The target is a DUF2158 domain-containing protein from Pseudomonadota, possibly a single domain of it: MDLKPGDIVMLKSGGQAMTVAEAGEDSAVCLWMGEEGDLFRETLPLAVLDSIAVEVDDEDDNDDLDEDEQTKVA

The starting binder is a nanobody: QVKLEESGGGLVQAGGSLRLSCAASGSIDSSYLMGWFRQAPGKEREFVADISYSGSSTYYADSVKGRFTIYRDNYKNTVYLQMNSLKPEDTAVYYCNALDQYRARAYWGQGTQVTVSS

A model of the two together, with the target as the first chain:
Amino acid sequence: MDLKPGDIVMLKSGGQAMTVAEAGEDSAVCLWMGEEGDLFRETLPLAVLDSIAVEVDDEDDNDDLDEDEQTKVA
Amino acid sequence: QVKLEESGGGLVQAGGSLRLSCAASGSIDSSYLMGWFRQAPGKEREFVADISYSGSSTYYADSVKGRFTIYRDNYKNTVYLQMNSLKPEDTAVYYCNALDQYRARAYWGQGTQVTVSS
């Protein structure tokens, strides 16, 4: 799993999506809002994370090559 | 569908200030985490700041903490980034980002250029 700032992840156990702020070799700094709206930040091991593939439906993606990699190219 | 439109970038001297705006159109609600990223030429995209929906909870990258302030006006669906004490190292294209935490979808603006001259 190759993460970079701005990627979306979630815990393998489920829950809401989180934003990657920083990505390390074996961990990533993840940001999310809790149910009460507080912002949380945790460094989480990559082993407990799933990355979220870029969605392709519902978009008018321009010149994407396949699974719409362009949404990852900001 | 959400669209984000950044504005407020420009050229400024070191030590100066700018305020960026990110106007969201479409259905933004309390499930969206919003913030800013930036990318300088030849460098990896870097996190800048995030803000909770209410605006009461914020988080900043160490490189900007104490100089940048993120805040929002939910009536206008707009997030702001006040940038003070700007340094040449802050030169980058700044991107607004919105994450729908439950649909697991992120939206990005087109970016606004900030250039800080020494």
């Amino acid at each position: 799993m190759d993460l970079k700032p701005g990627d979306i992840v979630m815990l393998k156990s489920g829950g809401q999506a989180m934003t990657v702020a920083e990505a390390g070799e074996d961990s990533a700094v993840c940001l999310w809002m809790g149910e009460e709206g507080d912002l949380f930040r945790e460094t989480l091991p990559l082993a407990v994370l799933d990355s979220i593939a870029v969605e392709v439906d519902d978009e008018d993606d321009n010149d994407d090559l396949d699974e719409d990699e362009q949404t990852k190219v900001a | 569908q959400v669209k984000l439109e950044e504005s407020g970038g420009g050229l400024v001297q070191a030590g100066g200030s700018l305020r960026l705006s990110c106007a969201a159109s479409g259905s933004i609600d309390s499930s969206y985490l919003m913030g800013w990223f930036r990318q300088a030429p030849g460098k990896e995209r870097e996190f800048v700041a995030d803000i909770s929906y209410s605006g009461s909870s914020t988080y900043y990258a160490d490189s900007v903490k104490g100089r940048f302030t993120i805040y929002r006006d939910n009536y206008k669906n707009t997030v702001y980034l006040q940038m003070n004490s700007l340094k040449p190292e802050d030169t980058a294209v700044y991107y607004c980002n919105a994450l729908d935490q439950y649909r697991a979808r992120a939206y990005w603006g087109q970016g606004t250029q900030v250039t800080v001259s020494s």

The site lies mostly on the target's strands, including I8, T19, L31, M33, L39 and R41, with loop residues such as P5, Q16 and A17 alongside. The nanobody meets it with all three CDR loops and part of its framework. Residues are numbered sequentially along each chain, not by an antibody scheme.

All structures and binding outcomes here are computed, not measured. Each mutant is made from the baseline, the best design so far, and compared with it.

## Mutant 1: S52N

Q: Binder S52, in CDR2, rests against target M33. Is there any binding benefit from S52N?

A: Yes, a predicted benefit. Asparagine keeps that contact and adds a hydrogen bond to the backbone of target G37, probably because its amide reaches farther than serine's hydroxyl. S52N enters the baseline.

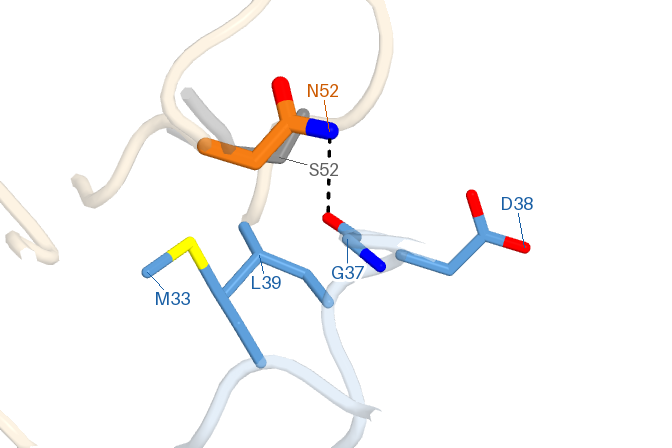
S52N near target M33, G37, D38 and L39, with the old side chain gray, the new one orange and target residues blue, as in every close-up. Here and below, any dashes link polar atoms that lie close in one sampled model; a bond that most other predictions lack is treated as absent in the text.

## Mutant 2: A106I

Q: Binder A106, in CDR3, lies against target I8. How does A106I affect the favourability of binding?

A: It is predicted to be unaffected. Isoleucine finds no partner beyond I8, so its extra bulk seems to add little. A106 stays.

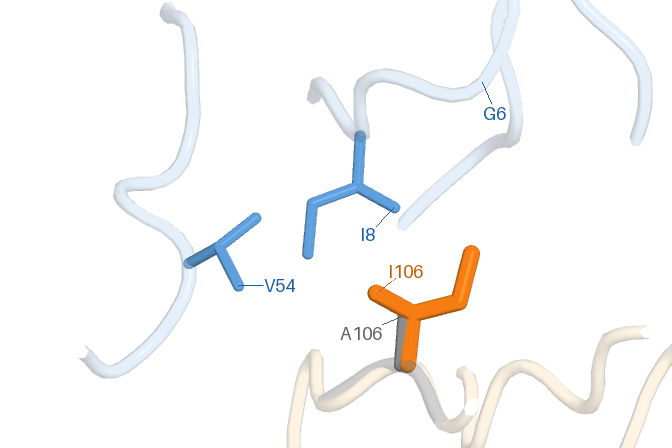
A106I with target G6, I8 and V54.

## Mutant 3: D50S

Q: Binder D50, in CDR2, presses on target L31. Does D50S leave the target bound more firmly?

A: Yes, more firmly, by prediction. Serine only grazes target L31 and L39, while binder R105 picks up a salt bridge to target D58. The likely benefit is removing a charge from a greasy surface, where it is costly to shed its water. D50S is kept.

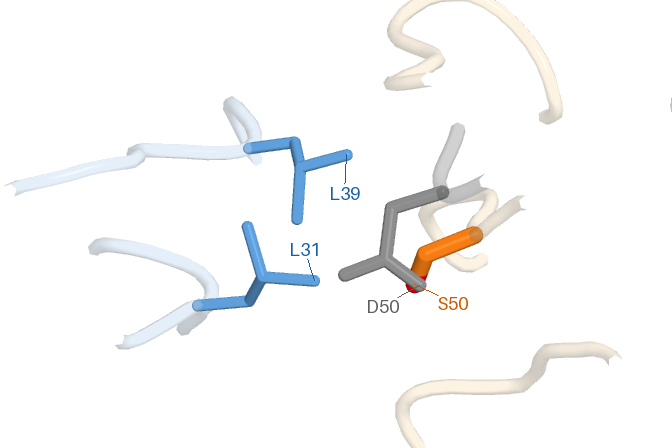
D50S with target L31 and L39.

## Mutant 4: S57N+Y59E

Q: In CDR2, S57 touches target L39, while Y59 lies against target L31 and R41 and hydrogen-bonds to the latter. How does S57N+Y59E compare with the baseline in affinity?

A: It is predicted to outperform the baseline. N57 hydrogen-bonds to the L39 backbone, and E59 forms a salt bridge with R41 while contacting L31 and L39. Binder R105 loses its salt bridge. Charge pairing plausibly helps, but this mutant cannot separate the two swaps. Both are carried forward.

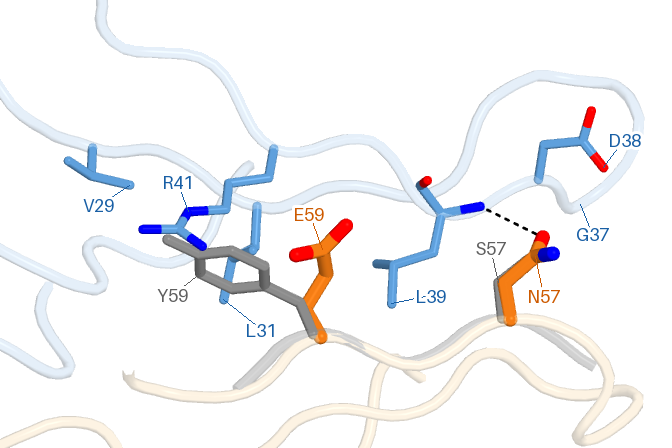
S57N+Y59E with target L31, G37, L39 and R41.

## Mutant 5: L99H

Q: Binder L99, in CDR3, nestles against target I8, A17, M18 and T19. Is L99H a good idea or a bad one for binding?

A: Predicted binding drops sharply. Histidine keeps those neighbours and even hydrogen-bonds to T19, though binder F37 loses touch with T19. A polar ring probably suits this largely nonpolar patch poorly. L99 stays.

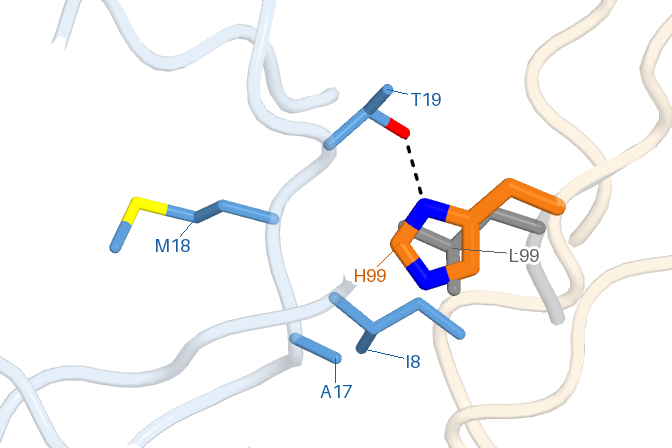
L99H with target I8, A17, M18 and T19.

## Mutant 6: Y32F

Q: Binder Y32, in CDR1, only brushes target M33. Does Y32F bring any binding benefit?

A: No benefit and no harm are predicted. Phenylalanine is just as peripheral, so the hydroxyl appears dispensable. Binder L33 gains contact with target W32, but the baseline stands.

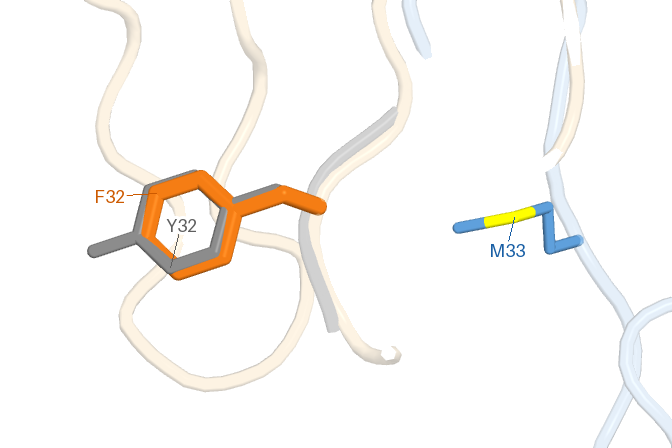
Y32F with target M33.

## Mutant 7: N52Y+Y53A

Q: In CDR2, N52 contacts target M33 and bonds to the G37 backbone, while Y53 skims M33. How does N52Y+Y53A affect the favourability of binding?

A: It goes down steeply in the prediction. Y52 leans on M33 and G37 without the hydrogen bond, and A53 makes no lasting contact. Binder N57 shifts from target L39 to G37, and a new salt bridge from binder R45 to target D7 does not compensate. The bulky ring may displace the loop, though either swap could be responsible. Neither is kept.

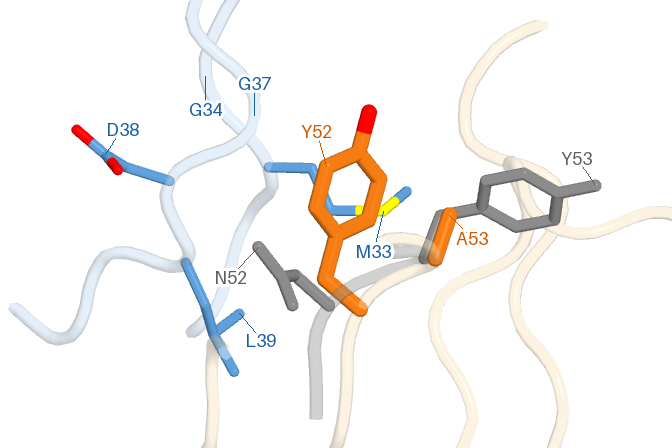
N52Y+Y53A with target M33, G34, G37, D38 and L39.

## Mutant 8: S50P+L99V

Q: Binder S50 grazes target L31 and L39, and L99 covers target I8, A17, M18 and T19. Does S50P+L99V hold the target more firmly?

A: No, less firmly, as modelled. P50 meets L31, but V99 reaches only I8. Binder E59 loses L31, while R45 pairs with target D7. Valine may be too short, or proline may strain its strand; the two cannot be separated. Both are dropped.

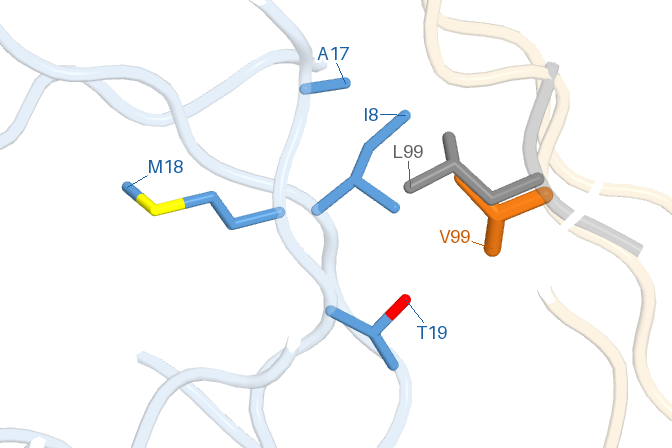
L99V with target I8, A17, M18 and T19.

## Mutant 9: A104Y

Q: Binder A104, in CDR3, lightly touches target I8, A17 and I52. How does A104Y compare with the baseline in affinity?

A: Its predicted affinity matches closely. Tyrosine spreads over target M10, Q16, A17 and I52 and hydrogen-bonds to the G15 backbone. These added contacts do not explain the flat result. A104 stays.

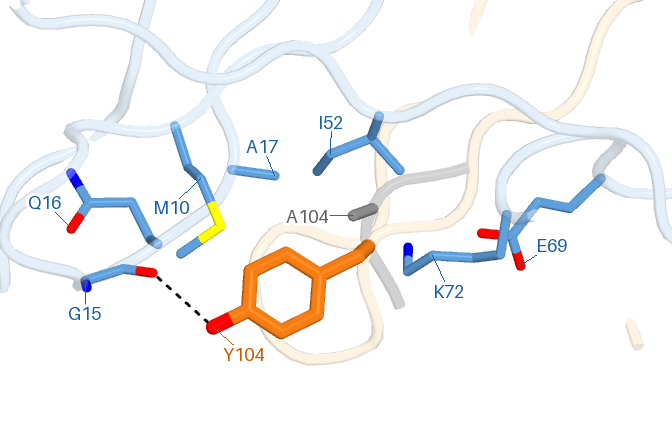
A104Y with target M10, G15, Q16, A17 and I52.

## Mutant 10: Y32I

Q: Binder Y32 has only its glancing contact with target M33. Is Y32I good or bad for binding?

A: Neither, really: predicted binding holds steady. Isoleucine also just brushes M33, suggesting that this position needs no aromatic ring. Y32 stays.

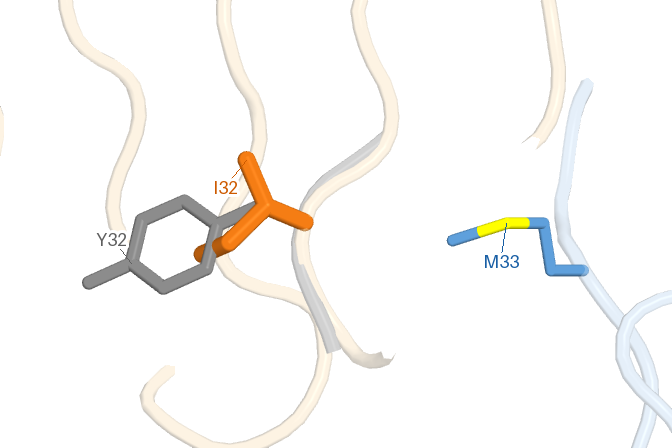
Y32I with target M33.

## Mutant 11: Q101Y

Q: Binder Q101, in CDR3, contacts target Q16, W32 and M33. It hydrogen-bonds to the M33 backbone, and its own backbone bonds to that of target A17. Is there any benefit from Q101Y?

A: None. It is a large predicted liability. Tyrosine still touches Q16 and M33, but both hydrogen bonds vanish, and binder N52 loses M33. The ring probably cannot fit where the slender amide anchors the loop. Q101 stays.

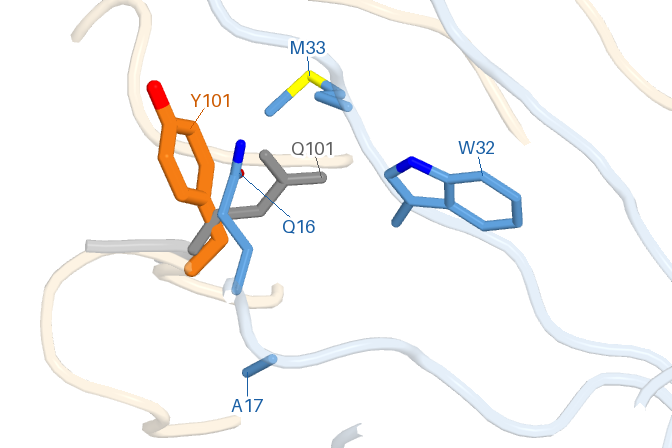
Q101Y with target Q16, A17, W32 and M33.

## Mutant 12: T58V

Q: Binder T58, in CDR2, scarcely meets target L39. How does T58V affect the favourability of binding?

A: The prediction is essentially unchanged. Valine has a similar shape and the same faint contact, so the hydroxyl seems unimportant. T58 stays.

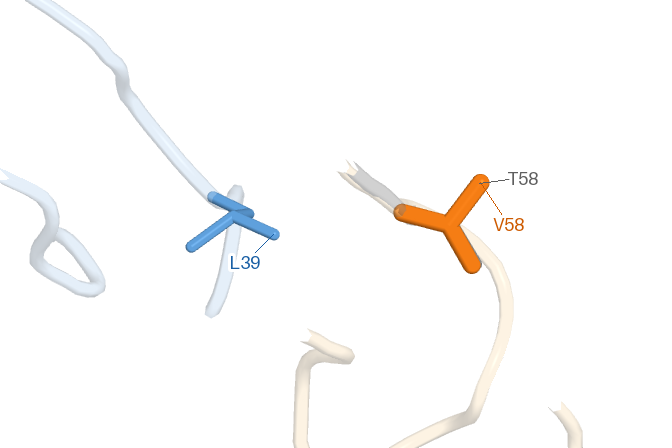
T58V with target L39.

## Mutant 13: R105K

Q: Binder R105, in CDR3, now only skims target I8. Does R105K leave the target bound more firmly?

A: No, about as firmly, by prediction. Lysine brushes the target's I8, E59 and D60 without forming a salt bridge. That acidic stretch may be too mobile to offer a steady partner. R105 stays.

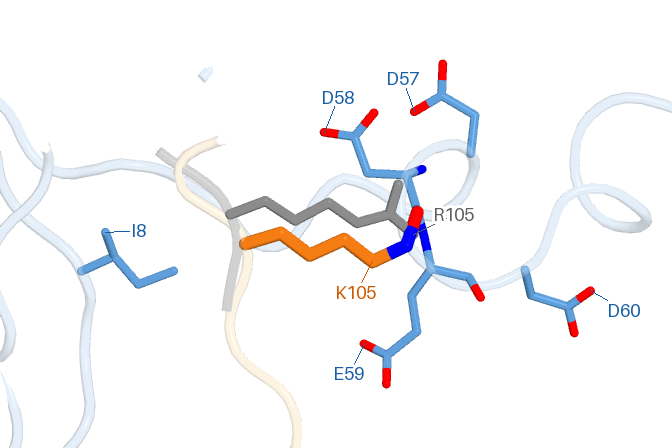
R105K with target I8, D57, D58, E59 and D60.

## Mutant 14: N52T

Q: Binder N52 sits against target M33 and bonds to the G37 backbone. How does N52T compare with the baseline in affinity?

A: It falls far short in the prediction. Threonine contacts target M33 and L39 but misses the G37 bond. As with serine and tyrosine, lacking that bond goes with a poorer result, and threonine's branching may add an awkward fit. N52 stays.

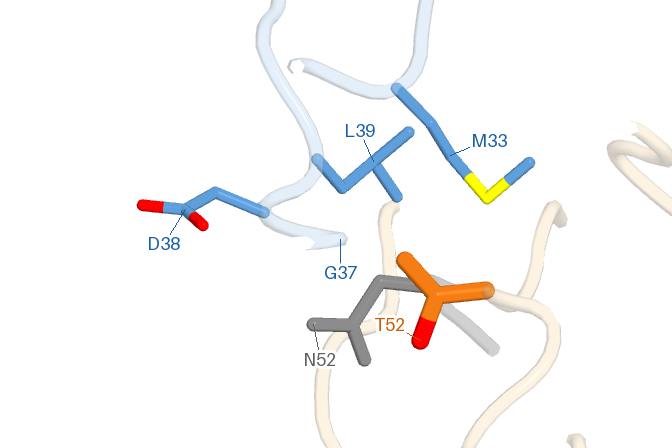
N52T with target M33, G37, D38 and L39.

## Mutant 15: N57G

Q: Binder N57 rests on target L39 and hydrogen-bonds to its backbone. Is N57G good or bad for binding?

A: Neither, as predicted binding holds level. Glycine gives up the bond and hardly touches L39, while binder Q1 and E44 pick up contacts with target D61 and P5. The N57 side chain looks dispensable, hinting that Y59E supplied most of the earlier joint gain. The baseline keeps N57.

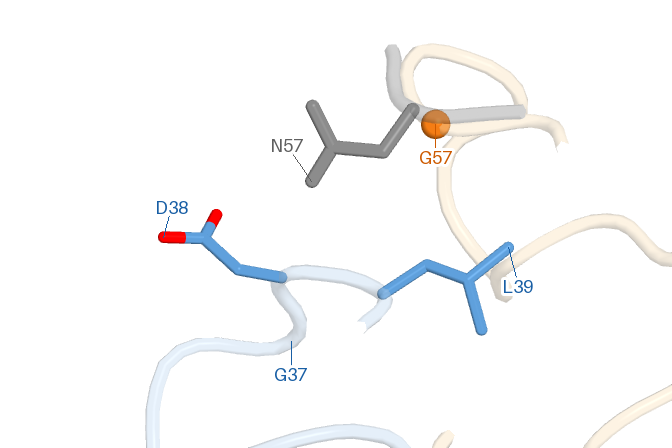
N57G with target G37, D38 and L39.

## Mutant 16: L33F

Q: Binder L33, in CDR1, fits against target L31, M33 and L39. Does L33F bring any binding benefit?

A: No, it is a predicted liability. Phenylalanine adds target T19 and W32, but binder L99 loses T19 and Q101 loses its backbone bond to target A17. The larger ring seems to crowd CDR3 out of place. L33 stays.

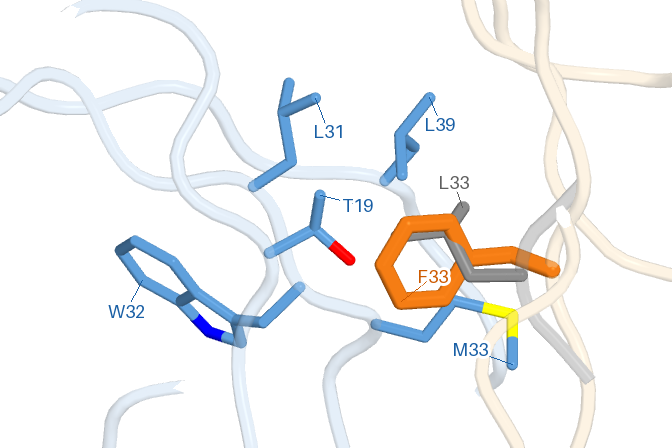
L33F with target T19, L31, W32, M33 and L39.

## Mutant 17: L33P

Q: Binder L33 spans target L31, M33 and L39. How does L33P affect the favourability of binding?

A: Predicted favourability falls a long way. Proline retains only M33, and binder L99 again loses target T19. It likely leaves the hydrophobic patch underfilled and may distort the backbone too. L33 stays.

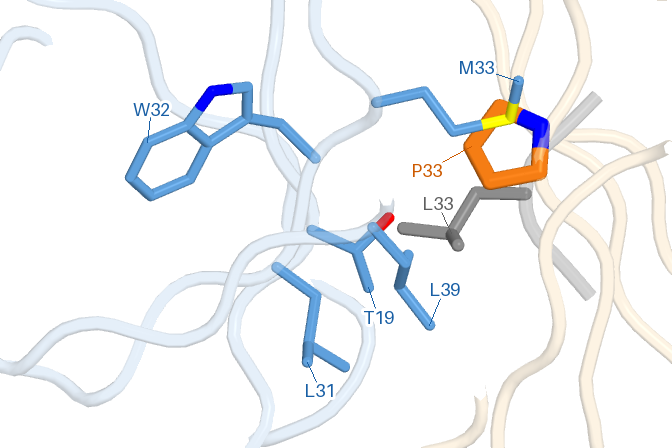
L33P with target T19, L31, W32, M33 and L39.

## What the target asks of a binder

The best design is mutant 4, which carries D50S+S52N+S57N+Y59E. It has a confidently modelled interface and is predicted to bind far better than the start.

Its sequence is: QVKLEESGGGLVQAGGSLRLSCAASGSIDSSYLMGWFRQAPGKEREFVASINYSGSNTEYADSVKGRFTIYRDNYKNTVYLQMNSLKPEDTAVYYCNALDQYRARAYWGQGTQVTVSS

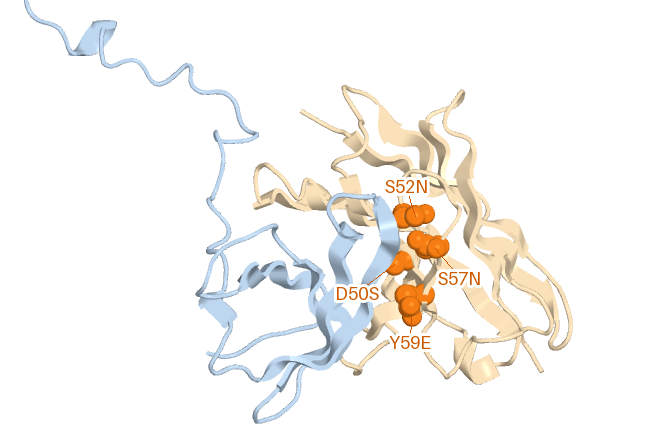
The final complex, with the target pale blue, the binder pale orange and the side chains that differ from the start as orange spheres.

The predictions favour leucine-sized hydrophobic side chains at two binder positions: 33, against target L31, M33 and L39, and 99, against target I8 and A17 to T19. Framework residues F37, F47 and W108 extend the packing, though none is varied here.

Around this core, they favour amides that reach the target's backbone: N52 for G37 and Q101 for M33, with the Q101 backbone also bonding to A17. Beside target L31, small, neutral serine does better than aspartate at binder position 50. Glutamate at 59 pairs with target R41 and probably helps, although it is never tested alone. Binder positions 32, 57, 58, 104, 105 and 106 tolerate the swaps tried, without gain.

The predictions argue against a polar ring at 99, a larger ring or proline at 33, and replacing the amide at 52 or 101. Extra contacts alone do not improve predicted binding, particularly when they disturb these anchors.